# Designing a minibinder against a Fimbriiglobus ruber protein

An arginine projects from a helix of the target, offering charge and hydrogen bonds beside a patch of leucines, valines, prolines and alanines. The target is the type I restriction enzyme R protein N-terminal domain-containing protein of Fimbriiglobus ruber, or possibly one domain of it.

Target sequence: MAFTNFTRVDDVVKKYRLTFVQAPLLPPDVTAPLFGDYFRDELTFSLRKLPVGRSEIGSGEILLFPILREVWKHYAEELALFTHEGLTFDDDLTGTPDYFVCKISEFGQTIPDVPYLLVCETKLDDFEKGWGQCAAAMLAAQRLNQTPEVPVHGIVTNGSAWQFGVLLGHELTVDPIATALSNLDTLSQRLHAVFRAVRARAIAHIRAPAR

Starting minibinder, 74 residues: SRRARLEVRGYYLVANYAVAKVERKDYDDLDDEIRDEFREALEKYLGIELSEDEIDEFYDAVVDYLRELVKRRR

This is the structural model for those sequences.
């Protein structure tokens, strides 16, 4: 798959002439719903009883998807979440991201619709490779949107550590400081900050200031 | 660039600030006091001082998104 040909973020940046920036992204102290006791108990059960960290697909099923879905359900009337669906712009920018989020279509969860706003990739430990693949998918999404001034958000995680990025215009920003699963309340706050930004683009034509 | 970094980071706060205002039902009076509150939050978050034009554009984005959120409530 062509996204998987990008094994480093540098490969995407050089090929597509992006500017790569490492910087903080998300606001601190976001007031957001926290995970409830039932979800925490279920997550704890999975961490004790299931073989987490043995495969990318397994970690996605056990950790990434349950967490992503628990946050996403607060936005399900505006946003569609797809798992392991194809995303294709051209022969080089094509593949199957683990997850992506777009504006909900008139068919609900059946068919993706522009804008594509968030791409998530699961990796075991190779975050450099993860950002290479995620950035390529984010760029594909941006090109499908045909509006480079609409940001495309990115998440790369192994379930235990979560990193966040944004592609806007030609600038790819990645926050190098990961959010740990052990800080579950902070992770919830940061995921909600991302989903709120994604929802804002889906339902309002908000332009960031200072073109 | 400064512009790109401001846009990327500032937009997260725009979205989250508007949601907080709607959830607290604290949006009946979108006046200069509320704008100054947002300026303070945004400058603290970004760690820099912003021009009046930059604040105006960010705050206009807050107001626009807040209006959309209010329209969608029942």
């Amino acid at each position: 798959m062509a996204f998987t040909n990008f094994t480093r973020v540098d490969d995407v940046v050089k090929k597509y002439r992006l500017t790569f920036v490492q910087a903080p992204l998300l606001p601190p102290d976001v007031t957001a719903p926290l995970f409830g006791d039932y979800f925490r108990d279920e997550l704890t059960f999975s961490l004790r009883k299931l073989p987490v960290g043995r495969s990318e697909i397994g970690s996605g099923e056990i950790l990434l998807f349950p967490i992503l879905r628990e946050v996403w359900k607060h936005y399900a009337e505006e946003l569609a979440l797809f798992t392991h669906e194809g995303l294709t712009f051209d022969d080089d920018l094509t593949g199957t991201p683990d997850y992506f989020v777009c504006k909900i279509s008139e068919f609900g969860q059946t068919i993706p619709d522009v804008p594509y706003l968030l791409v998530c990739e699961t990796k075991l430990d190779d975050f450099e490779k993860g950002w290479g693949q995620c950035a390529a998918a984010m760029l594909a999404a941006q090109r499908l949107n045909q509006t480079p001034e609409v940001p495309v958000h990115g998440i790369v995680t192994n379930g235990s550590a979560w990193q966040f990025g944004v592609l806007l215009g030609h600038e790819l920003t990645v926050d190098p400081i990961a959010t740990a699963l052990s800080n579950l309340d902070t992770l919830s706050q940061r995921l909600h900050a991302v989903f709120r930004a994604v929802r804002a683009r889906a339902i309002a034509h908000i332009r960031a200031p200072a073109r | 660039s400064r512009r790109a970094r401001l846009e990327v980071r500032g937009y997260y706060l725009v979205a989250n600030y508007a949601v907080a205002k709607v959830e607290r039902k604290d949006y009946d009076d979108l006046d200069d006091e509320i704008r100054d509150e947002f300026r303070e939050a945004l400058e603290k978050y970004l760690g820099i001082e912003l021009s009046e034009d930059e604040i105006d554009e960010f705050y206009d984005a807050v107001v626009d998104y807040l209006r959309e959120l209010v329209k969608r409530r029942r």

The binder's first helix lies across the site, setting Tyr12 in the nonpolar patch and Asn16 and Glu23 against that arginine, target Arg196. Helix 2 meets a target loop, and helix 3 meets the target's C-terminal region.

All structures and binding outcomes here are a model's predictions, not laboratory measurements. Each round edits the best binder so far, called the reference, and is judged against it.

## Round 1: E23A, E57K

Binder Glu23 forms a salt bridge with target Arg196, while Glu57, in helix 3, rests against target Pro209. With both replaced, predicted binding is far weaker.

The model cannot place this variant reliably. Losing the salt bridge is a plausible cause, but the charge reversal at position 57 could also contribute.

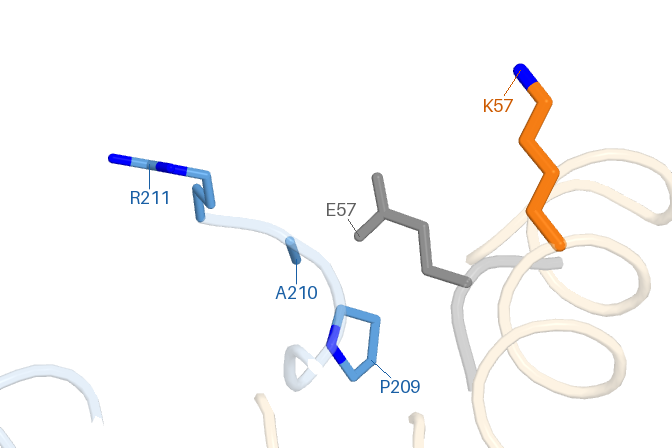
E57K overlaid on the reference pose near target Pro209, Ala210 and Arg211, with the old side chain gray, the new one orange and target residues blue. Each close-up shows one of several predicted models, with close polar atoms joined by dashes; only those that persist from model to model count as bonds in the text.

## Round 2: N16L, Y45W

Binder Asn16 touches target Val30 and hydrogen-bonds to Arg196. Binder Tyr45, in helix 2, bonds to the backbone of target Leu25 and covers Leu26 through Pro28. The variant is much less likely to bind, by the model.

No dependable complex emerges. Leucine's side chain cannot hydrogen-bond and tryptophan lacks tyrosine's hydroxyl, so either edit may remove a polar anchor.

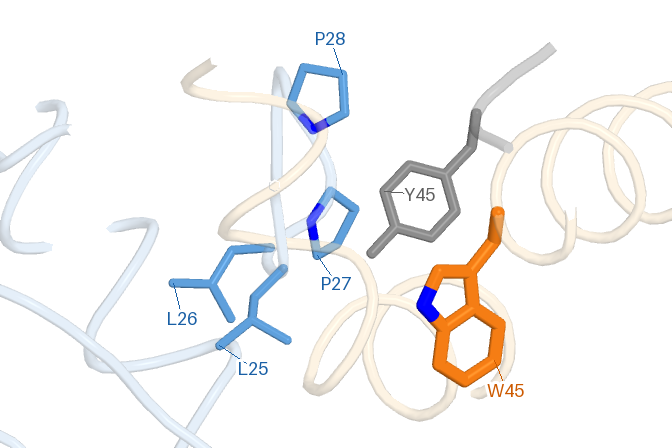
Y45W overlaid on the reference pose beside target Leu25 through Pro28.

## Round 3: R3Y, E7F

Early in helix 1, Arg3 bonds to the backbone of target Ala210 and Arg211, and Glu7 lies against target Leu168 and Ala208. Making both aromatic leaves predicted binding far weaker.

The variant's position is uncertain. Perhaps rings suit this edge of the site less well than flexible, charged side chains.

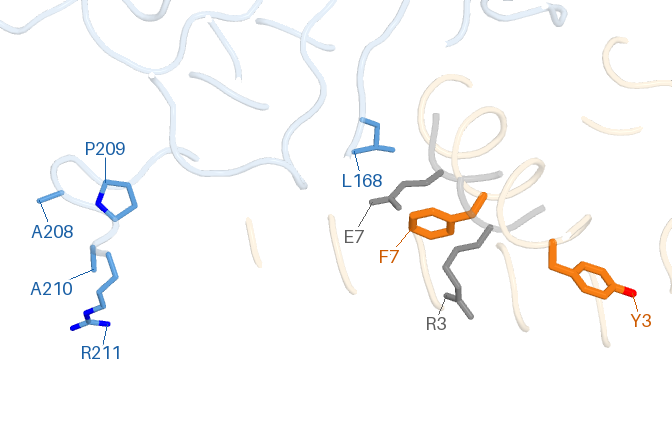
R3Y and E7F with target Leu168 and Ala208 through Arg211.

## Round 4: Y11F, N16Y

Binder Tyr11 sits among target Ala197, Ala200, Arg201 and Ile206, hydrogen-bonding to Arg201. Binder Asn16 supplies a bond to target Arg196. By the model, the edited design is far less likely to bind.

There is no trustworthy structure to inspect. The missing hydroxyl at position 11 or the added bulk at 16 could be responsible.

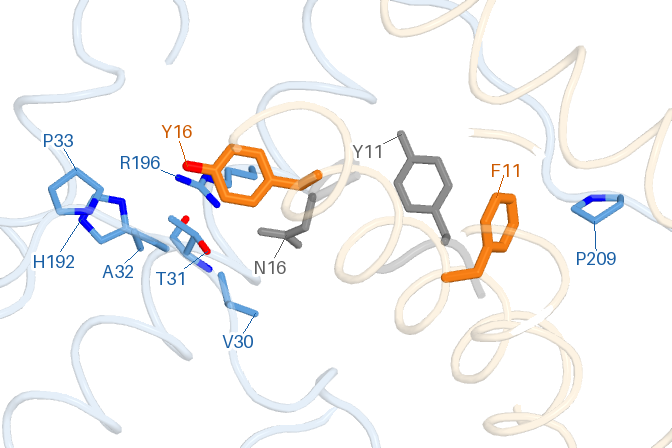
Y11F and N16Y overlaid on the reference pose near target Val30, His192 and Arg196.

## Round 5: A4E, E68M

Ala4, in helix 1, touches target Glu171, and Glu68, in helix 3, touches target Ala204. Predicted binding becomes much weaker.

The model settles on no clear arrangement. A glutamate at position 4 might be repelled by target Glu171, although its effect cannot be separated from the methionine's.

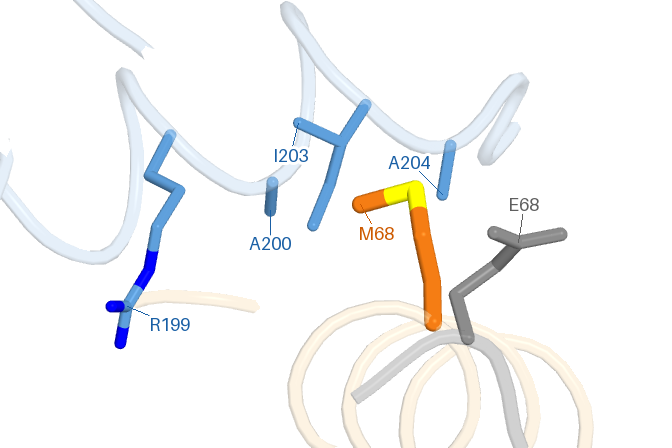
E68M overlaid on the reference pose near target Arg199, Ile203 and Ala204.

## Round 6: Y11F, R72L

Binder Tyr11, partner of target Arg201, again loses its hydroxyl, and Arg72, which leans on target Ile203 from helix 3, becomes leucine. This pair is far less likely to bind, by the model.

New contacts cannot be read with confidence. Suspicion falls on Y11F, shared with round 4, but neither round tests it alone.

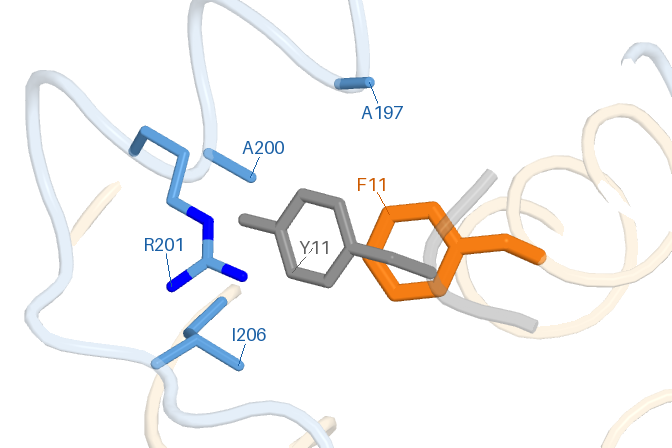
Y11F overlaid on the reference pose among target Ala197, Ala200, Arg201 and Ile206.

## Round 7: R9K, Y45I, F58W

Each binder helix receives an edit. Arg9 touches target Leu25, Tyr45 covers the target loop beginning there, and Phe58 meets target Pro209. The result is far weaker predicted binding.

The docking is unreliable. Isoleucine offers neither tyrosine's flat ring nor its hydroxyl, which may loosen the hold on the loop, though the other edits remain suspects.

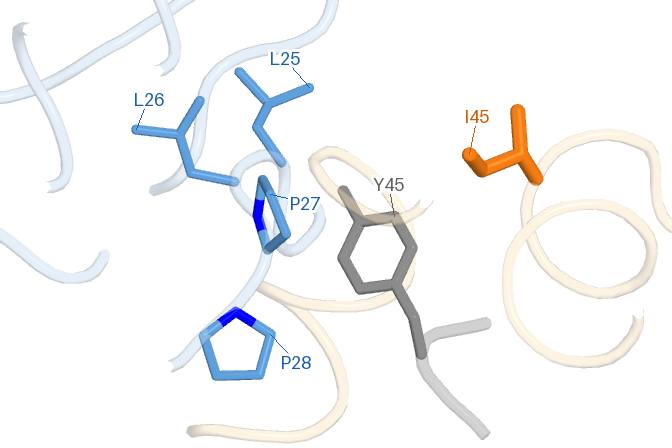
Y45I overlaid on the reference pose beside target Leu25 through Pro28.

## Round 8: Y12F, V19S, A20E

Binder Tyr12 fills a pocket lined by target Leu25, Leu26, Pro27, His153, Val166, Ala193, Val194 and Ala197, and hydrogen-bonds to His153. Binder Val19 touches target Arg196, while the binder's Ala20 has no lasting partner. Predicted binding is stronger, and all three edits enter the reference.

Phe12 keeps the pocket contacts without the hydrogen bond. Ser19 still touches target Arg196 and adds a bond to Arg199. Binder Glu20 forms a salt bridge with target Arg196 and bonds to the backbone of Thr31, a residue that binder Arg24 now also reaches. The richer polar network probably helps, but no single edit can be credited.

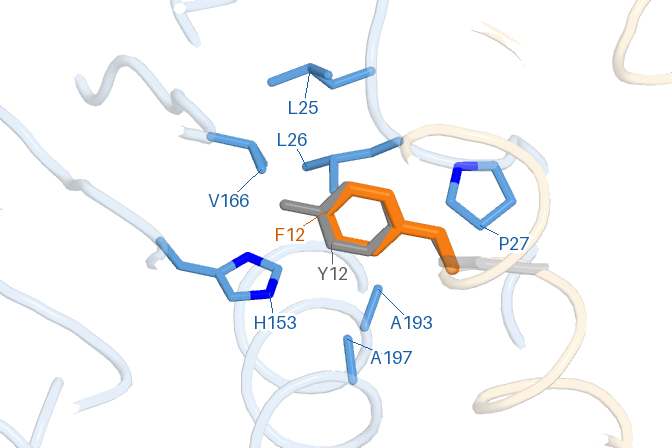
Y12F among target Leu25, Leu26, Pro27, His153, Val166, Ala193 and Ala197.

## Round 9: N16W, R24Y

Binder Asn16 now bonds to both target Arg196 and the Ala193 backbone, and binder Arg24 bonds to target Thr31. The model makes the doubly aromatic variant much less likely to bind.

It yields no credible placement. Tryptophan may be too large for asparagine's space, and the bond to target Thr31 may also be lost.

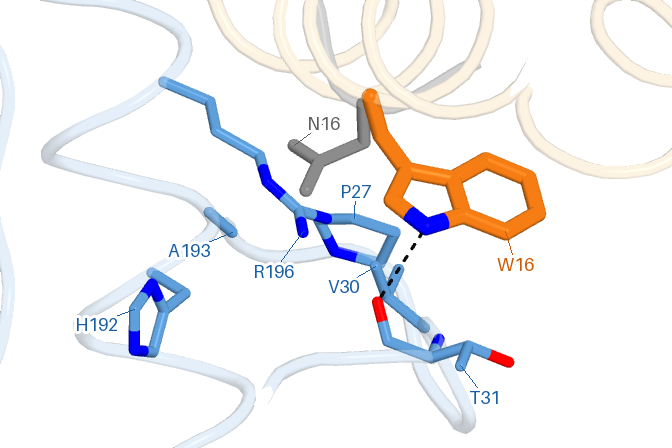
N16W with target Val30, Thr31, Ala193 and Arg196.

## Round 10: S1G, F12H, L69M

In the binder, Ser1 bonds through its backbone to target Glu171, Phe12 occupies the pocket, and Leu69 rests on target Arg199. Predicted binding is far weaker after these edits.

Without a reliable complex, the best guess is that polar histidine is costly to bury among mostly nonpolar neighbours.

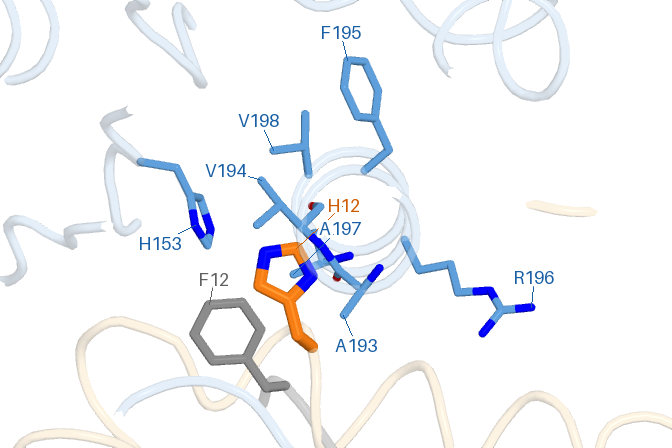
F12H overlaid on the reference pose near target His153, Ala193, Val194 and Ala197.

## Round 11: D64M, R72L

In helix 3, Asp64 makes no consistent contact and Arg72 touches target Ile203. Predicted binding is essentially unchanged, so the reference stays.

Met64 also finds no partner, while Leu72 touches target Ile203 and Glu78. Position 72 seems not to need a charge here, which further suggests that Y11F drives the loss in round 6.

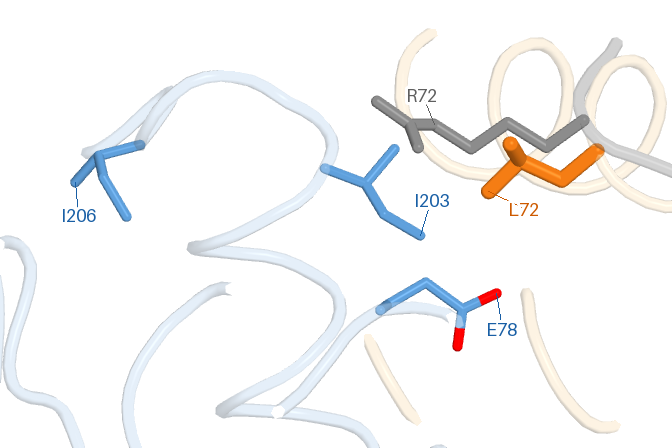
R72L with target Glu78, Ile203 and Ile206.

## Round 12: A4R, Y59W

Binder Ala4 only grazes target Leu168 and Glu171, and Tyr59, in helix 3, has no persistent target contact. This variant is more likely to bind, by the model, and becomes the reference.

Arg4 forms a salt bridge with target Glu149 and lies along Leu168. Binder Glu7 gains a salt bridge with target Arg201, despite also nearing the like-charged Glu149. A positive residue plausibly suits this acidic corner, consistent with A4E in round 5. Trp59 stays off the interface, though an indirect effect is possible.

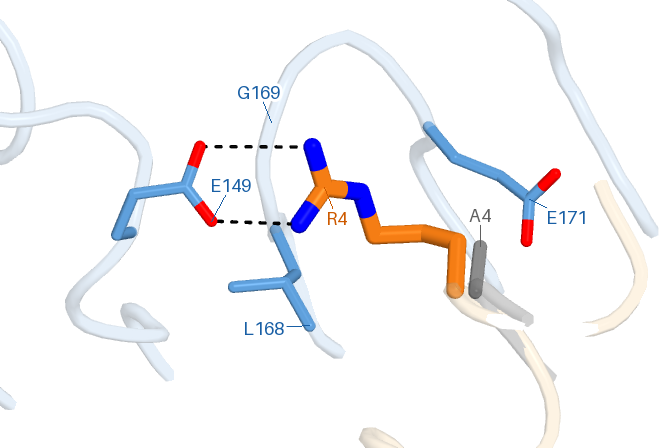
A4R with target Glu149, Leu168, Gly169 and Glu171.

## Round 13: E7F, V8I, E20M

Along helix 1, Glu7 pairs with target Arg201, Val8 touches target Val166 and Leu168, and Glu20 links target Thr31 and Arg196. Predicted binding comes out weaker.

Phe7 spreads over target Pro151, Arg201 and Ile206 through Pro209. Binder Ile8 keeps valine's partners, and Met20 merely touches target Thr31. Both glutamates' salt bridges vanish, as does that of binder Arg4, and the added nonpolar contact apparently cannot compensate.

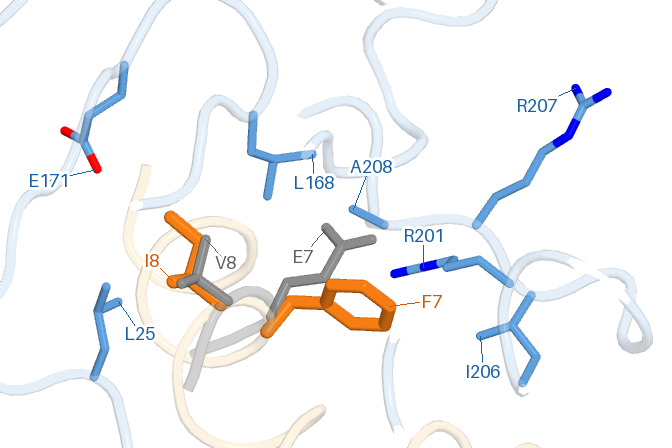
E7F and V8I with target Leu168, Arg201 and Ile206 through Ala208.

## Round 14: E20Y, L69Q

Binder Glu20 holds target Thr31 and Arg196, while binder Leu69 lies against target Arg199. Replacing them makes the design far less likely to bind, by the model.

Tyr20 touches target Thr31 without either polar bond, and Gln69 only brushes target Arg199 and Ile203. Binder Arg5 and Glu7 lose their salt bridges too. As in round 13, removing the carboxylate may matter, here alongside looser helix 3 packing.

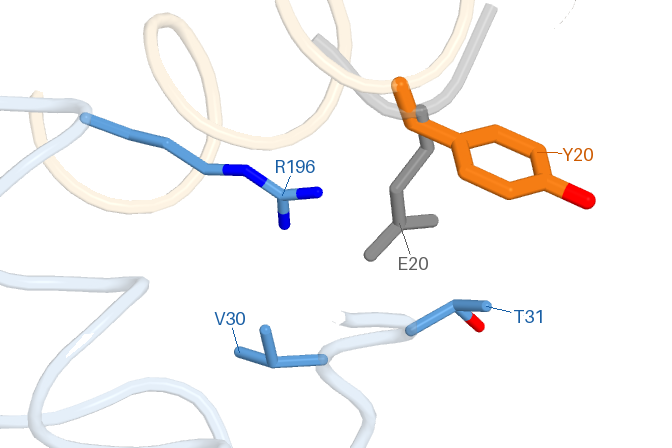
E20Y with target Val30, Thr31 and Arg196.

## Round 15: S1K, N16R

Binder Ser1 has its backbone bond to target Glu171, and binder Asn16 nestles among target Val30, Ala193 and Arg196. Much weaker predicted binding follows.

Lys1 makes no lasting contact. Arg16 gives up asparagine's partners for a salt bridge with target Asp29, while binder Arg4 shifts from target Glu149 to Glu171. A new salt bridge, it seems, need not repay the bonds it displaces.

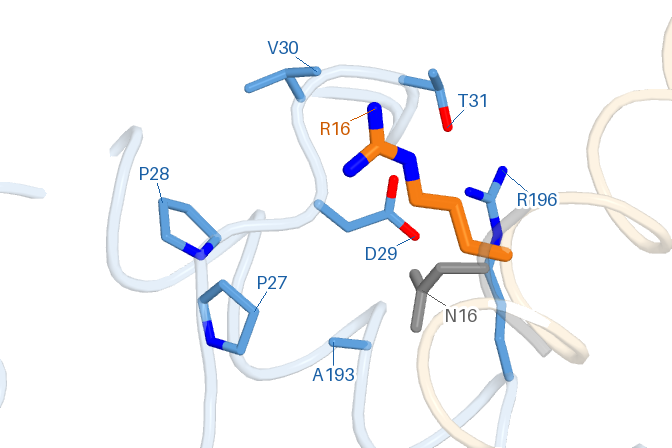
N16R with target Asp29, Val30, Ala193 and Arg196.

## Round 16: I34D, Y65V

Ile34, in helix 2, has no regular target partner. Tyr65, in helix 3, bonds to target Arg199 and the Arg196 backbone and touches Ala200 and Ile203. Predicted binding is stronger, and both edits are kept.

Val65 touches only target Ala200, and Asp34 remains off the interface. Elsewhere, binder Leu13, Leu69 and Arg72 gain contacts with target Pro27, Ile203 and Glu78 respectively, while binder Tyr11 and Asn16 lose bonds to the target backbone. A smaller residue may let the helices settle differently, but the contacts do not clearly explain the gain.

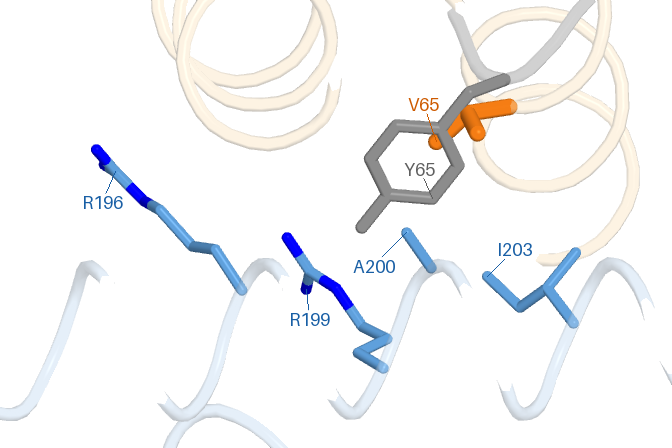
Y65V with target Arg196, Arg199, Ala200 and Ile203.

## What the target wants

The best design carries A4R, Y12F, V19S, A20E, I34D, Y59W and Y65V. Its predicted binding is far stronger than the starting design's, and its interface is modelled with confidence.

Final sequence: SRRRRLEVRGYFLVANYASEKVERKDYDDLDDEDRDEFREALEKYLGIELSEDEIDEFWDAVVDVLRELVKRRR

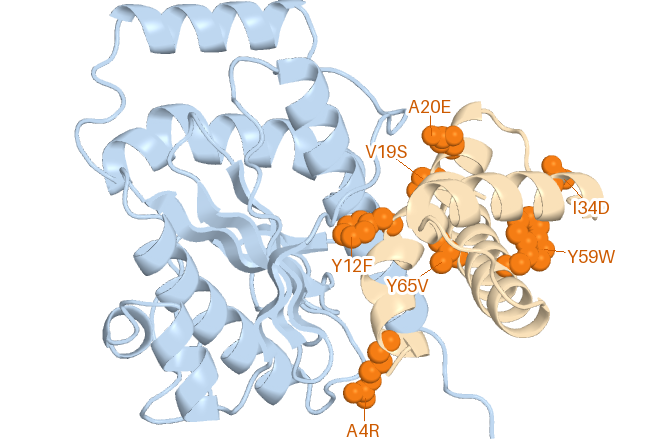
The final complex, with the target pale blue, the binder pale orange and side chains that differ from the start as orange spheres.

The predictions favor a nonpolar centre on binder helix 1, with Phe12 in the pocket and Val8 and Tyr11 beside it, supported by Tyr45 on the target loop. On helix 3, they accept compact Val65 and nonpolar Leu69, while position 72 tolerates arginine or leucine.

Around that centre, they favor matched polar groups: binder Asn16 and Glu23 facing target Arg196, binder Ser19 facing target Arg199, and binder Glu20 reaching target Thr31. Near the binder's N-terminus, positive Arg4 and Arg5 answer target Glu149 and Glu171, and negative Glu7 answers target Arg201.

They disfavor variants with larger residues at binder position 16, histidine at 12, an acid at 4, or replacements for Glu7, Tyr11, Glu20, Glu23 or Tyr45. Because every round combines edits, each of these preferences remains an inference.